User: The target is the hydrogenase expression/formation protein from Desulfobulbaceae.

Target sequence: MRTLILGIGNLLLGDEGVGCRCVAALESRYSLPPEVVCEDGGTSGFELLPLIEDADTLIVIDAVADGRTPGTVILAEDDAVPRTMQQHVSLHQTGFCEVLAAAAVRDRRPGRLLLFGVEPKSLELGMELSPEAAQGMEKALEAVVKSLRDMGHQVQPKQAA

Starting minibinder: MSNVERLEEVSEEMLGETQERIDELREAGDDERAEALAEKKESQAVGFEEVREFLAAEEAAAQ

Predicted structure:
């Protein structure tokens, strides 16, 4: 069972980079089995299609602005994932829902979809996460690790030096 | 039938759902979020056209 963990967003726009930073943290802090692949999708669109189609499970981490308290983490599943990403003002993810639609019409969409959305505090130009989004990133990371383990993946913290 | 035609149906549905949400936000007086979502809808339409072109080329190559 292949699982793709995809961070998306723009690292130059503050908290919009939270998804990509969460994926980087996952790779940095955990040893993942070969069936689990992390990808920093950045602002990529159509180039993601082969990666998405090769996965049985897709886990997306992204900033999702819906007027909640900054740092709040929401979970969407399956058909709720594209609807959540369409209907919330996440201005900085373009192309992803369209690529999912391409996979679906080619009968190659992953059978399981999860979105961990982090409510941003600030989308101003900058390379740093707000304290609120950084806390949200930590919550999303823990939730992703739990989901991977619940699916039967062996996910172990890396040993401290 | 064809993947191009299937995509056109999906894109129509998804863009329509986005428009319904825009309309809801405007009726609620949240013009700022409605405008942001309208910009996103335009970007989605461009993305769907790119996917459509890919699918059309893929189908032509398979002929």
């Amino acid at each position: 069972m292949r699982t793709l963990i995809l961070g998306i967003g723009n690292l130059l726009l503050g908290d919009e980079g939270v998804g990509c930073r969460c994926v980087a943290a996952l790779e940095s802090r955990y040893s993942l089995p070969p069936e689990v692949v992390c990808e920093d999708g950045g602002t990529s669109g159509f180039e993601l299609l082969p990666l998405i189609e090769d996965a049985d499970t897709l886990i997306v981490i992204d900033a999702v602005a819906d007027g909640r308290t900054p740092g709040t983490v929401i979970l969407a599943e399956d058909d709720a994932v594209p609807r959540t990403m369409q209907q919330h003002v996440s201005l900085h993810q373009t192309g992803f829902c369209e690529v999912l639609a391409a996979a679906a019409v080619r009968d190659r969409r992953p059978g399981r979809l999860l979105l961990f959305g982090v409510e941003p505090k600030s989308l101003e130009l900058g390379m740093e996460l707000s304290p609120e989004a950084a806390q949200g990133m930590e919550k999303a990371l823990e939730a992703v690790v739990k989901s991977l383990r619940d699916m039967g993946h062996q996910v172990q913290p890396k040993q401290a030096a | 039938m064809s993947n191009v035609e299937r995509l056109e149906e999906v894109s129509e549905e998804m863009l329509g759902e986005t428009q319904e949400r825009i309309d809801e936000l405007r009726e609620a007086g949240d013009d700022e979020r409605a405008e942001a979502l309208a910009e996103k809808k335009e970007s989605q339409a461009v993305g769907f056209e790119e996917v459509r072109e890919f699918l059309a080329a893929e189908e032509a190559a398979a002929q």

All structures and binding outcomes here are computer predictions, not measurements.

The first candidate carries Leu7Tyr and Gln44Met. Binder Leu7 rests against target Ala101, and Gln44 against target Glu98. Is binding preserved?

Model: Preserved and improved, in the prediction, so this becomes the working design. Tyr7 hydrogen-bonds to the backbone of target Glu98 and covers Ala101, Ala102 and Val105, while Met44 touches Gln86 and Glu98. Broader coverage of the target helix probably outweighs the hydrogen bonds lost at Gln86.

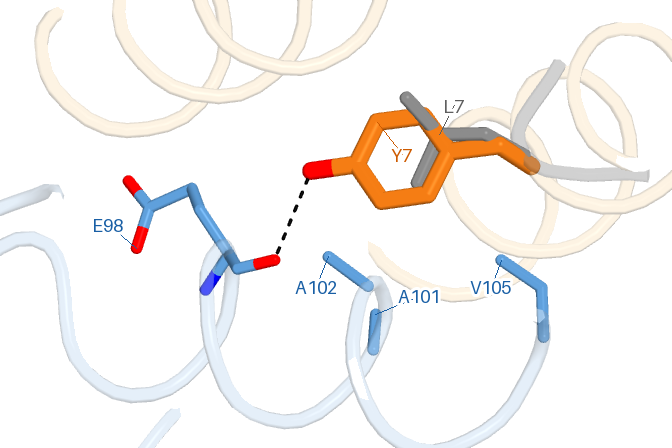
Leu7Tyr is shown with the old side chain gray, the new one orange, and target Glu98, Ala101, Ala102 and Val105 blue. Throughout, dashed lines are the polar contacts of just the one model drawn; the text counts only contacts that most of the models share.

User: Say what Tyr7Phe with Ser43Tyr does to the interaction. Tyr7 has those contacts, and Ser43 hydrogen-bonds to target Gln93.

Model: It is predicted to loosen it greatly. Phe7 keeps the packing but lacks the hydroxyl that bonds to target Glu98, and Tyr43 trades its hydrogen bond for contact with Leu91. Either loss could be responsible.

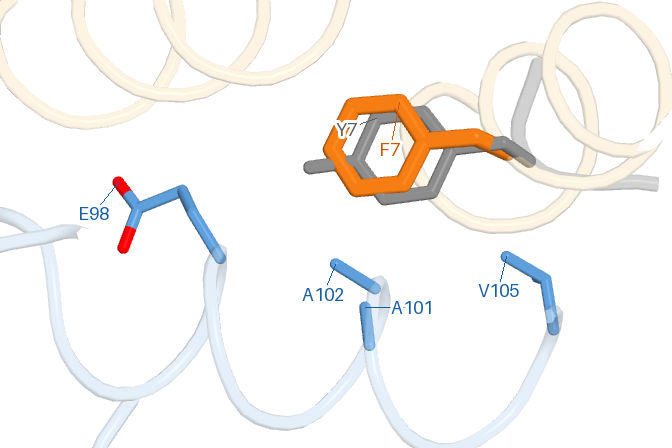
Tyr7Phe is shown beside target Glu98, Ala101, Ala102 and Val105.

User: Suppose Arg6Phe and Glu58Ser were introduced. Arg6 touches target Val105, bonds to its backbone and pairs with Asp107; Glu58 pairs with target Arg106. What would happen?

Model: Binding would probably weaken. Phe6 keeps only the packing on target Val105, and Ser58 makes no lasting contact. Neutral side chains cannot form salt bridges with this charged patch, which may explain the drop.

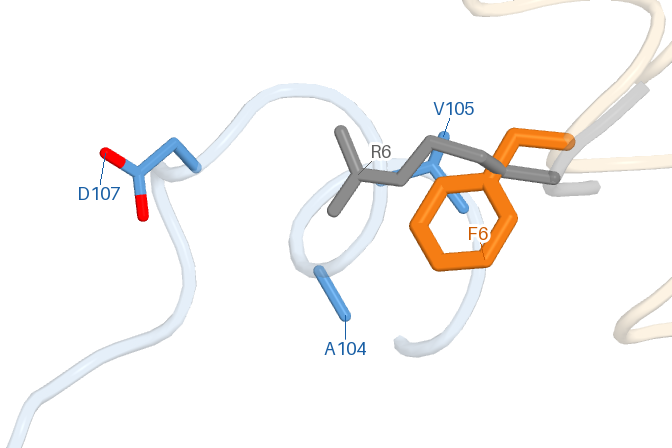
Arg6Phe appears with target Ala104, Val105 and Asp107.

User: Gly47 grazes target Glu98, and Val51 touches target Phe46. After Gly47Thr and Val51Ile, does binding go down?

Model: No, it is predicted to go up, and both mutations join the working design. Thr47 packs against target Glu98, while Ile51 reaches Phe46, Glu98 and Val99. The slightly larger side chains seem to fill spare room.

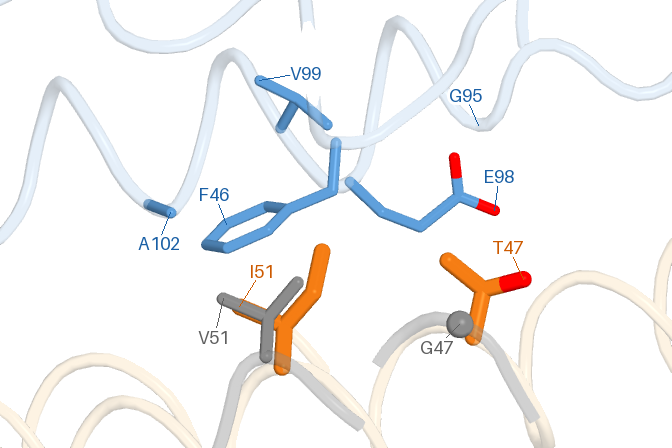
Val51Ile and Gly47Thr face target Phe46, Gly95, Glu98, Val99 and Ala102.

User: Is binding preserved with Arg6Phe and Glu58Ile? The original residues still pair with target Asp107 and Arg106, respectively.

Model: No, predicted binding is reduced. Phe6 again only leans on target Val105, and Ile58 hardly reaches Arg106. Hydrophobic bulk appears a poor substitute for charge here.

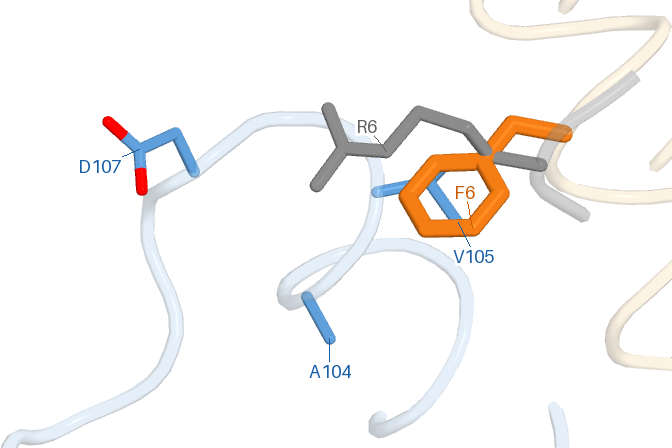
Arg6Phe is drawn with target Ala104, Val105 and Asp107.

User: Say what Lys40Asp with Met44Gln does. Lys40 touches target Gln86 and bonds to the backbone of Met85 and His88; Met44 lies against target Glu98.

Model: The modelled interaction loosens. Asp40 bonds to the backbone of target Ser90 instead, and Gln44 adds a hydrogen bond to Glu98. Lysine can donate hydrogen bonds to backbone carbonyls and aspartate cannot, which may cost more than the new bonds repay.

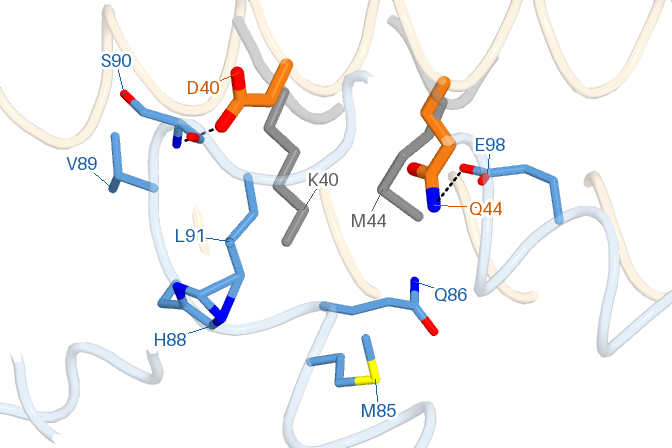
Lys40Asp and Met44Gln appear with target Met85, Gln86, His88, Ser90 and Glu98.

User: Suppose Tyr7His and Phe48Gly were introduced. Tyr7 spans the target helix from Glu98 to Val105, and Phe48 touches Glu98.

Model: Binding would probably weaken sharply. No reliable bound arrangement emerges, so contacts cannot explain it. Shrinking these aromatic residues may remove support, and glycine may destabilize the binder's second helix.

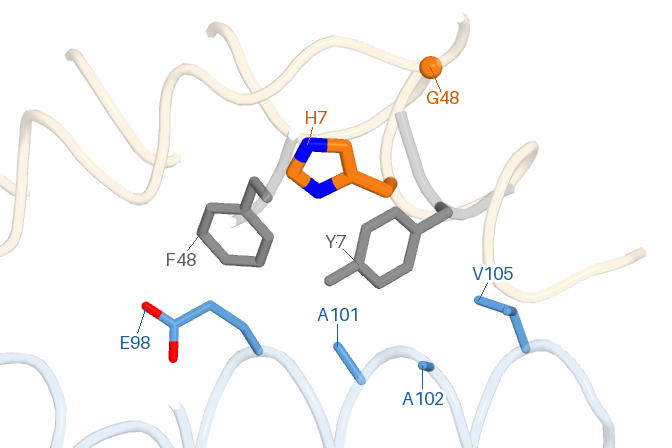
Tyr7His and Phe48Gly are overlaid on the working design's pose near target Glu98, Ala101, Ala102 and Val105.

User: Do the reversions Tyr7Leu and Thr47Gly lower binding? Tyr7 bonds to target Glu98, and Thr47 packs against it.

Model: Yes, predicted binding goes down. Leu7 holds only target Ala101, and Gly47 scarcely meets Glu98. Binder Phe48 and Ile51 pick up contacts with the target's alanines, apparently too little to compensate.

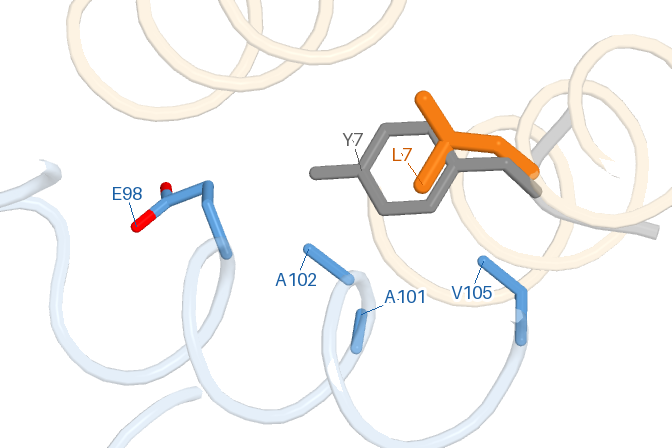
Tyr7Leu is shown against target Glu98, Ala101, Ala102 and Val105.

User: Is binding preserved with Asn3Met, Ala36Arg and Leu37Tyr? The original residues touch target Val105, Val89 and Gln87, respectively.

Model: No, it is predicted to fall. Met3 adds contact with target Arg106 and Tyr37 bonds to the Gln87 backbone, but Arg36 leaves Val89 and only brushes Leu91. Binder Arg6 also loses its salt bridge. These losses may outweigh the gains.

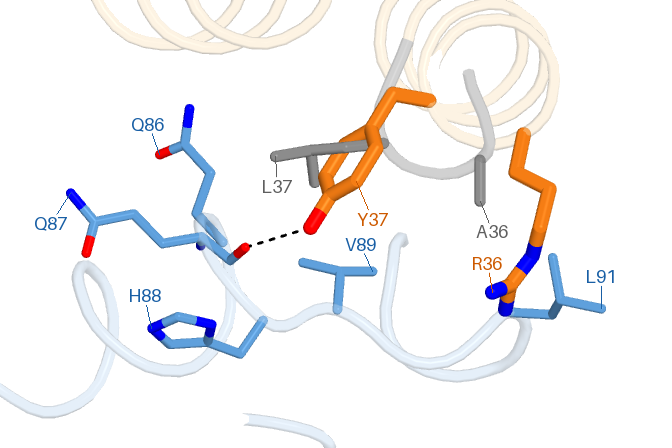
Leu37Tyr and Ala36Arg sit beside target Gln87, Val89 and Leu91.

User: Say what Tyr7Leu with Met44Ile does. Tyr7 and Met44 both contact target Glu98, and Tyr7 also covers Ala101, Ala102 and Val105.

Model: It loosens the predicted interaction severely. Leu7 merely skims target Ala102 and Val105, while Ile44 still touches Glu98. The drop exceeds that of the previous Leu7 candidate, hinting that branched isoleucine fits less well than flexible methionine.

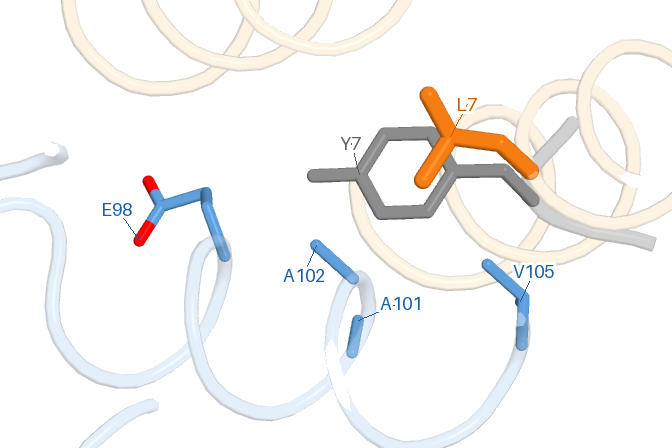
Tyr7Leu is drawn with target Glu98, Ala101, Ala102 and Val105.

User: Suppose Glu17Met, Leu37Glu and Lys40Arg were introduced. Glu17 hydrogen-bonds to target Gln86, Leu37 touches Gln87, and Lys40 holds the backbone of Met85 and His88.

Model: Binding would probably be much weaker. Met17 and Glu37 only graze target Gln86, and Arg40 switches to that residue's backbone. Positive charge alone may not reproduce lysine's fit, though the other mutations could share the blame.

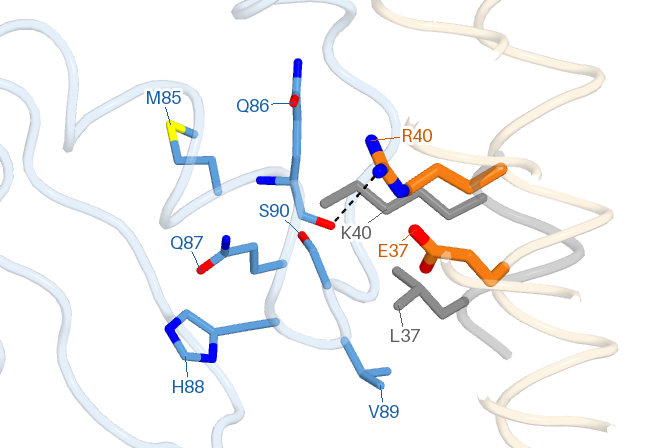
Lys40Arg and Leu37Glu are shown along target Met85 through Ser90.

User: Does binding go down after Tyr7Phe, Glu17Lys and Phe48Asn? Tyr7 bonds to target Glu98, Glu17 bonds to Gln86, and Phe48 packs against Glu98.

Model: Yes, steeply, in the prediction. Phe7 keeps its packing without the hydrogen bond, while Lys17 hardly touches target Gln87 and Asn48 hardly touches Glu98. Both phenylalanine substitutions at position 7 fare badly, suggesting the hydroxyl matters, though neither isolates it.

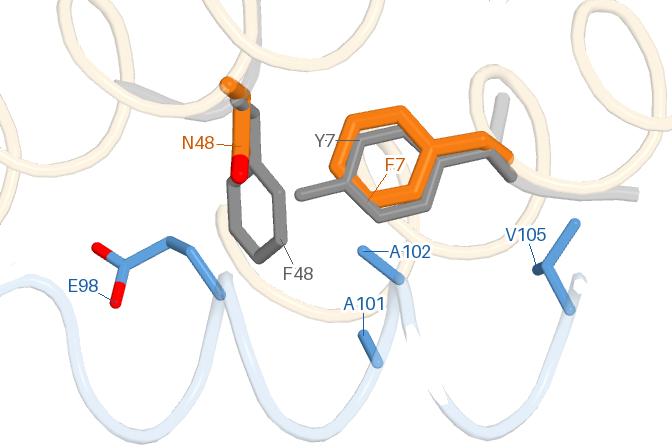
Tyr7Phe and Phe48Asn appear with target Glu98, Ala101, Ala102 and Val105.

User: Is binding preserved with Tyr7Lys and Thr18Ser? Tyr7 lies along the target helix, and Thr18 just brushes target Gln86.

Model: No, modelled binding is greatly reduced. Lys7 touches only target Val105, and Ser18 remains marginal. A charged chain probably cannot replace a ring on this nonpolar patch.

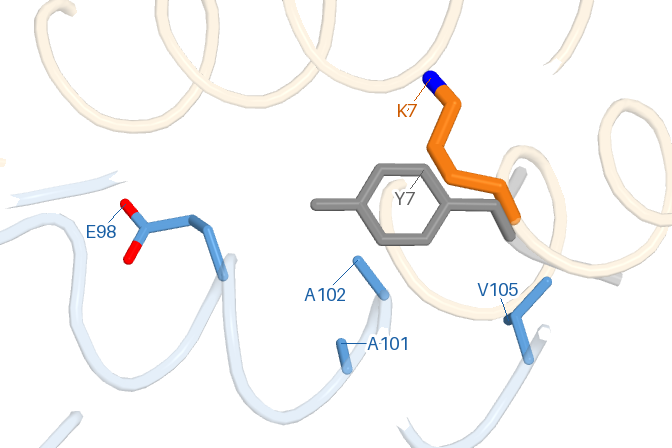
Tyr7Lys is shown near target Glu98, Ala101, Ala102 and Val105.

User: Say what Val10Ile, Met14Thr and Thr18Met do. Val10 skims target Ala101 and Val105, Met14 touches Gln86 and Cys97, and Thr18 grazes Gln86.

Model: They tighten the predicted interaction and all enter the working design. Ile10 stays peripheral, Thr14 keeps target Gln86 but loses Cys97, and Met18 now packs against Gln86. Methionine's reach from position 18 may help, but the contacts do not clearly explain the gain.

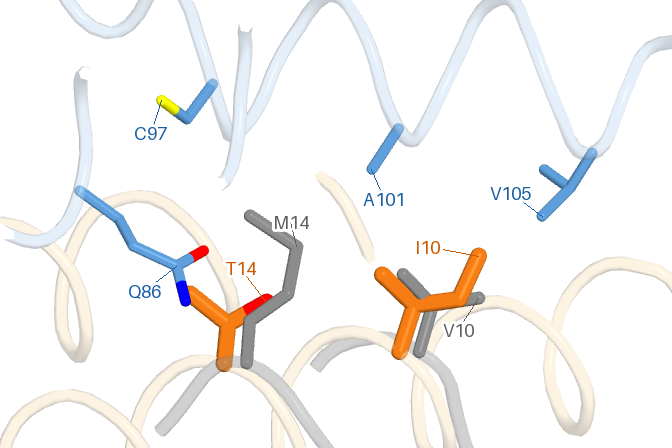
Met14Thr and Val10Ile are drawn with target Gln86, Cys97, Ala101 and Val105.

User: Suppose Leu37Ser, Lys40Ser and Thr47His were introduced. Leu37 lightly touches target Gln86 through His88, Lys40 bonds to that stretch's neighboring Met85 and to His88, and Thr47 meets Glu98.

Model: Binding would likely weaken greatly. His47 touches target Gly95 and hydrogen-bonds to Glu98, but Ser37 loses contact and Ser40 only brushes Ser90 and Gln93. Serine seems too short to replace lysine's backbone bonds.

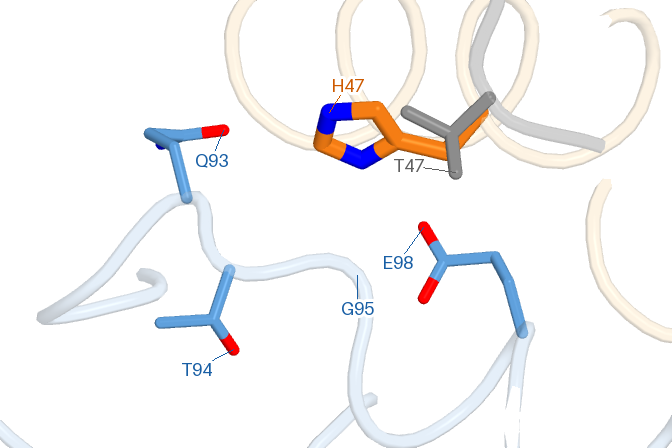
Thr47His is shown beside target Gln93, Thr94, Gly95 and Glu98.

User: Do Asn3Met, Thr14Asn and Lys40Tyr lower binding? Asn3 bonds to the backbone of target Val105, Thr14 touches Gln86, and Lys40 bonds to Met85 and His88.

Model: Yes, predicted binding drops a long way. Met3 trades its bond for contact with target Arg106, Asn14 bonds to Gln86, and Tyr40 shifts to Gln93. Binder Tyr7 loses its backbone bond, though it still bonds to target Glu98. Losing the backbone anchors may be the cause.

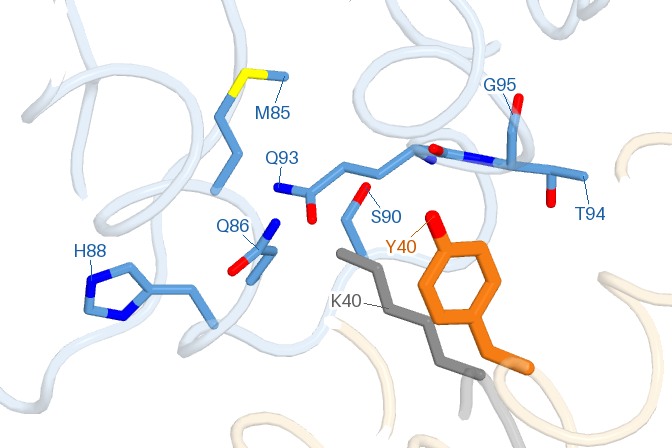
Lys40Tyr appears with target Met85, His88 and Gln93.

User: Is binding preserved with Arg6Lys, Glu13Thr and Lys41Arg? Arg6 touches target Val105 and bonds to its backbone; the others make no stable contact.

Model: Yes, essentially preserved in the prediction, and the working design stays unchanged. Lys6 keeps the packing without the hydrogen bond, suggesting that bond is dispensable. Thr13 and Arg41 remain off the interface.

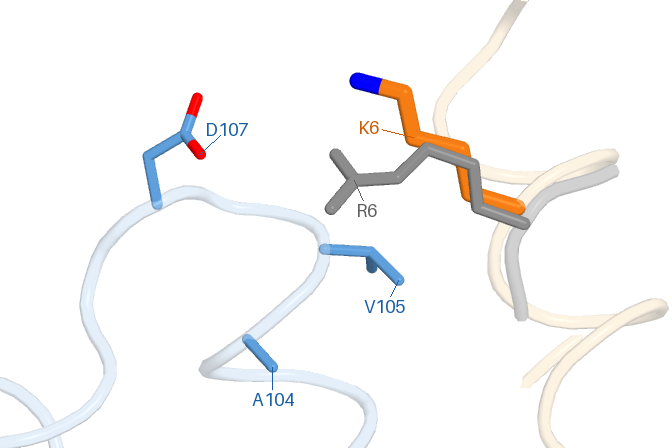
Arg6Lys is shown with target Ala104, Val105 and Asp107.

User: Say what Arg6Lys does alongside Glu8Asp and Glu35Asp. Arg6 holds target Val105, while neither glutamate has a steady contact.

Model: Nothing notable; the predicted interaction holds, and the mutations are not adopted. Lys6 again rests on target Val105, and the aspartates stay clear. Keeping the charges probably makes these changes easy to tolerate.

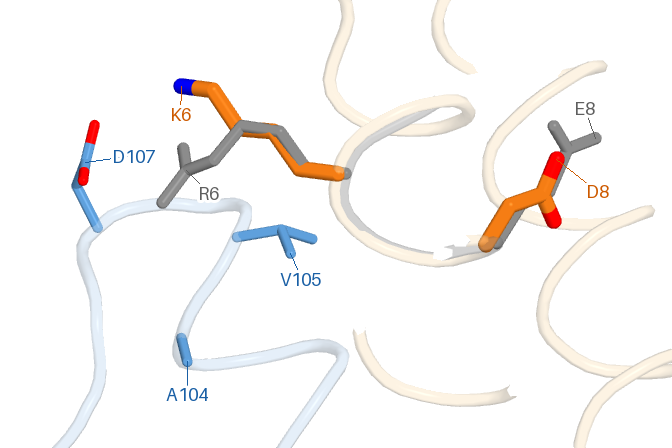
Arg6Lys and Glu8Asp are drawn with target Ala104, Val105 and Asp107.

User: Suppose Tyr7Pro and Leu37Met were introduced. Tyr7 bonds to and covers the target helix, and Leu37 skims target Gln86 through His88.

Model: Binding would probably weaken drastically. The prediction finds no dependable placement, leaving no contacts to interpret. Proline removes the aromatic ring and likely distorts the binder's first helix.

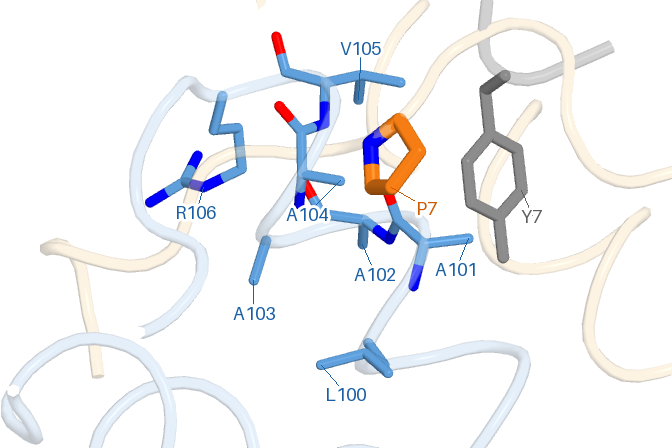
Tyr7Pro is overlaid on the working design's pose beside target Leu100 through Arg106.

User: Which design comes out best, and what does this target want?

Model: The best carries Leu7Tyr, Val10Ile, Met14Thr, Thr18Met, Gln44Met, Gly47Thr and Val51Ile. It has a confidently modelled interface and is predicted to bind far better than the start.

Final sequence: MSNVERYEEISEETLGEMQERIDELREAGDDERAEALAEKKESMAVTFEEIREFLAAEEAAAQ

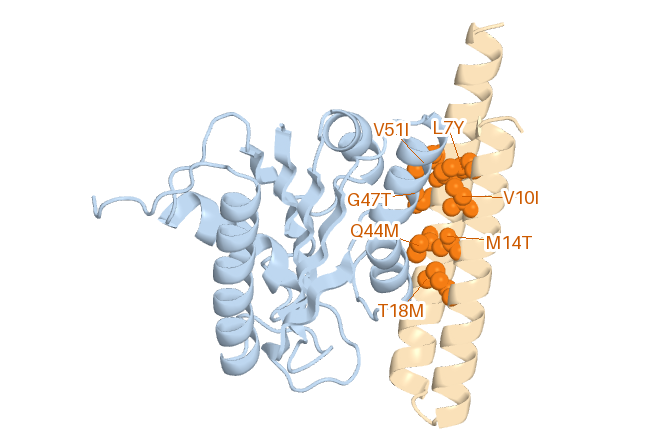
The final complex shows the target pale blue, the binder pale orange, and side chains changed from the start as orange spheres.

The predictions favor tyrosine at binder position 7, covering target Ala101, Ala102 and Val105 while bonding to the Glu98 backbone. They also favor lysine at 40, reaching the backbone of target Met85 and His88. Every candidate replacing either fares worse, although other mutations always accompany the replacement.

Around target Glu98, they favor close packing from binder Met44, Thr47, Phe48 and Ile51, with Ile51 extending to target Phe46 and Val99. Target Gln86 suits packing from binder Thr14 and Met18 and a hydrogen bond from Glu17. At the edge, arginine or lysine serves at binder position 6, and Glu58 complements target Arg106.

The predictions argue against making those edge positions neutral, putting glycine at 48 or proline at 7, and giving up the backbone bonds of Tyr7 and Lys40 for new contacts elsewhere.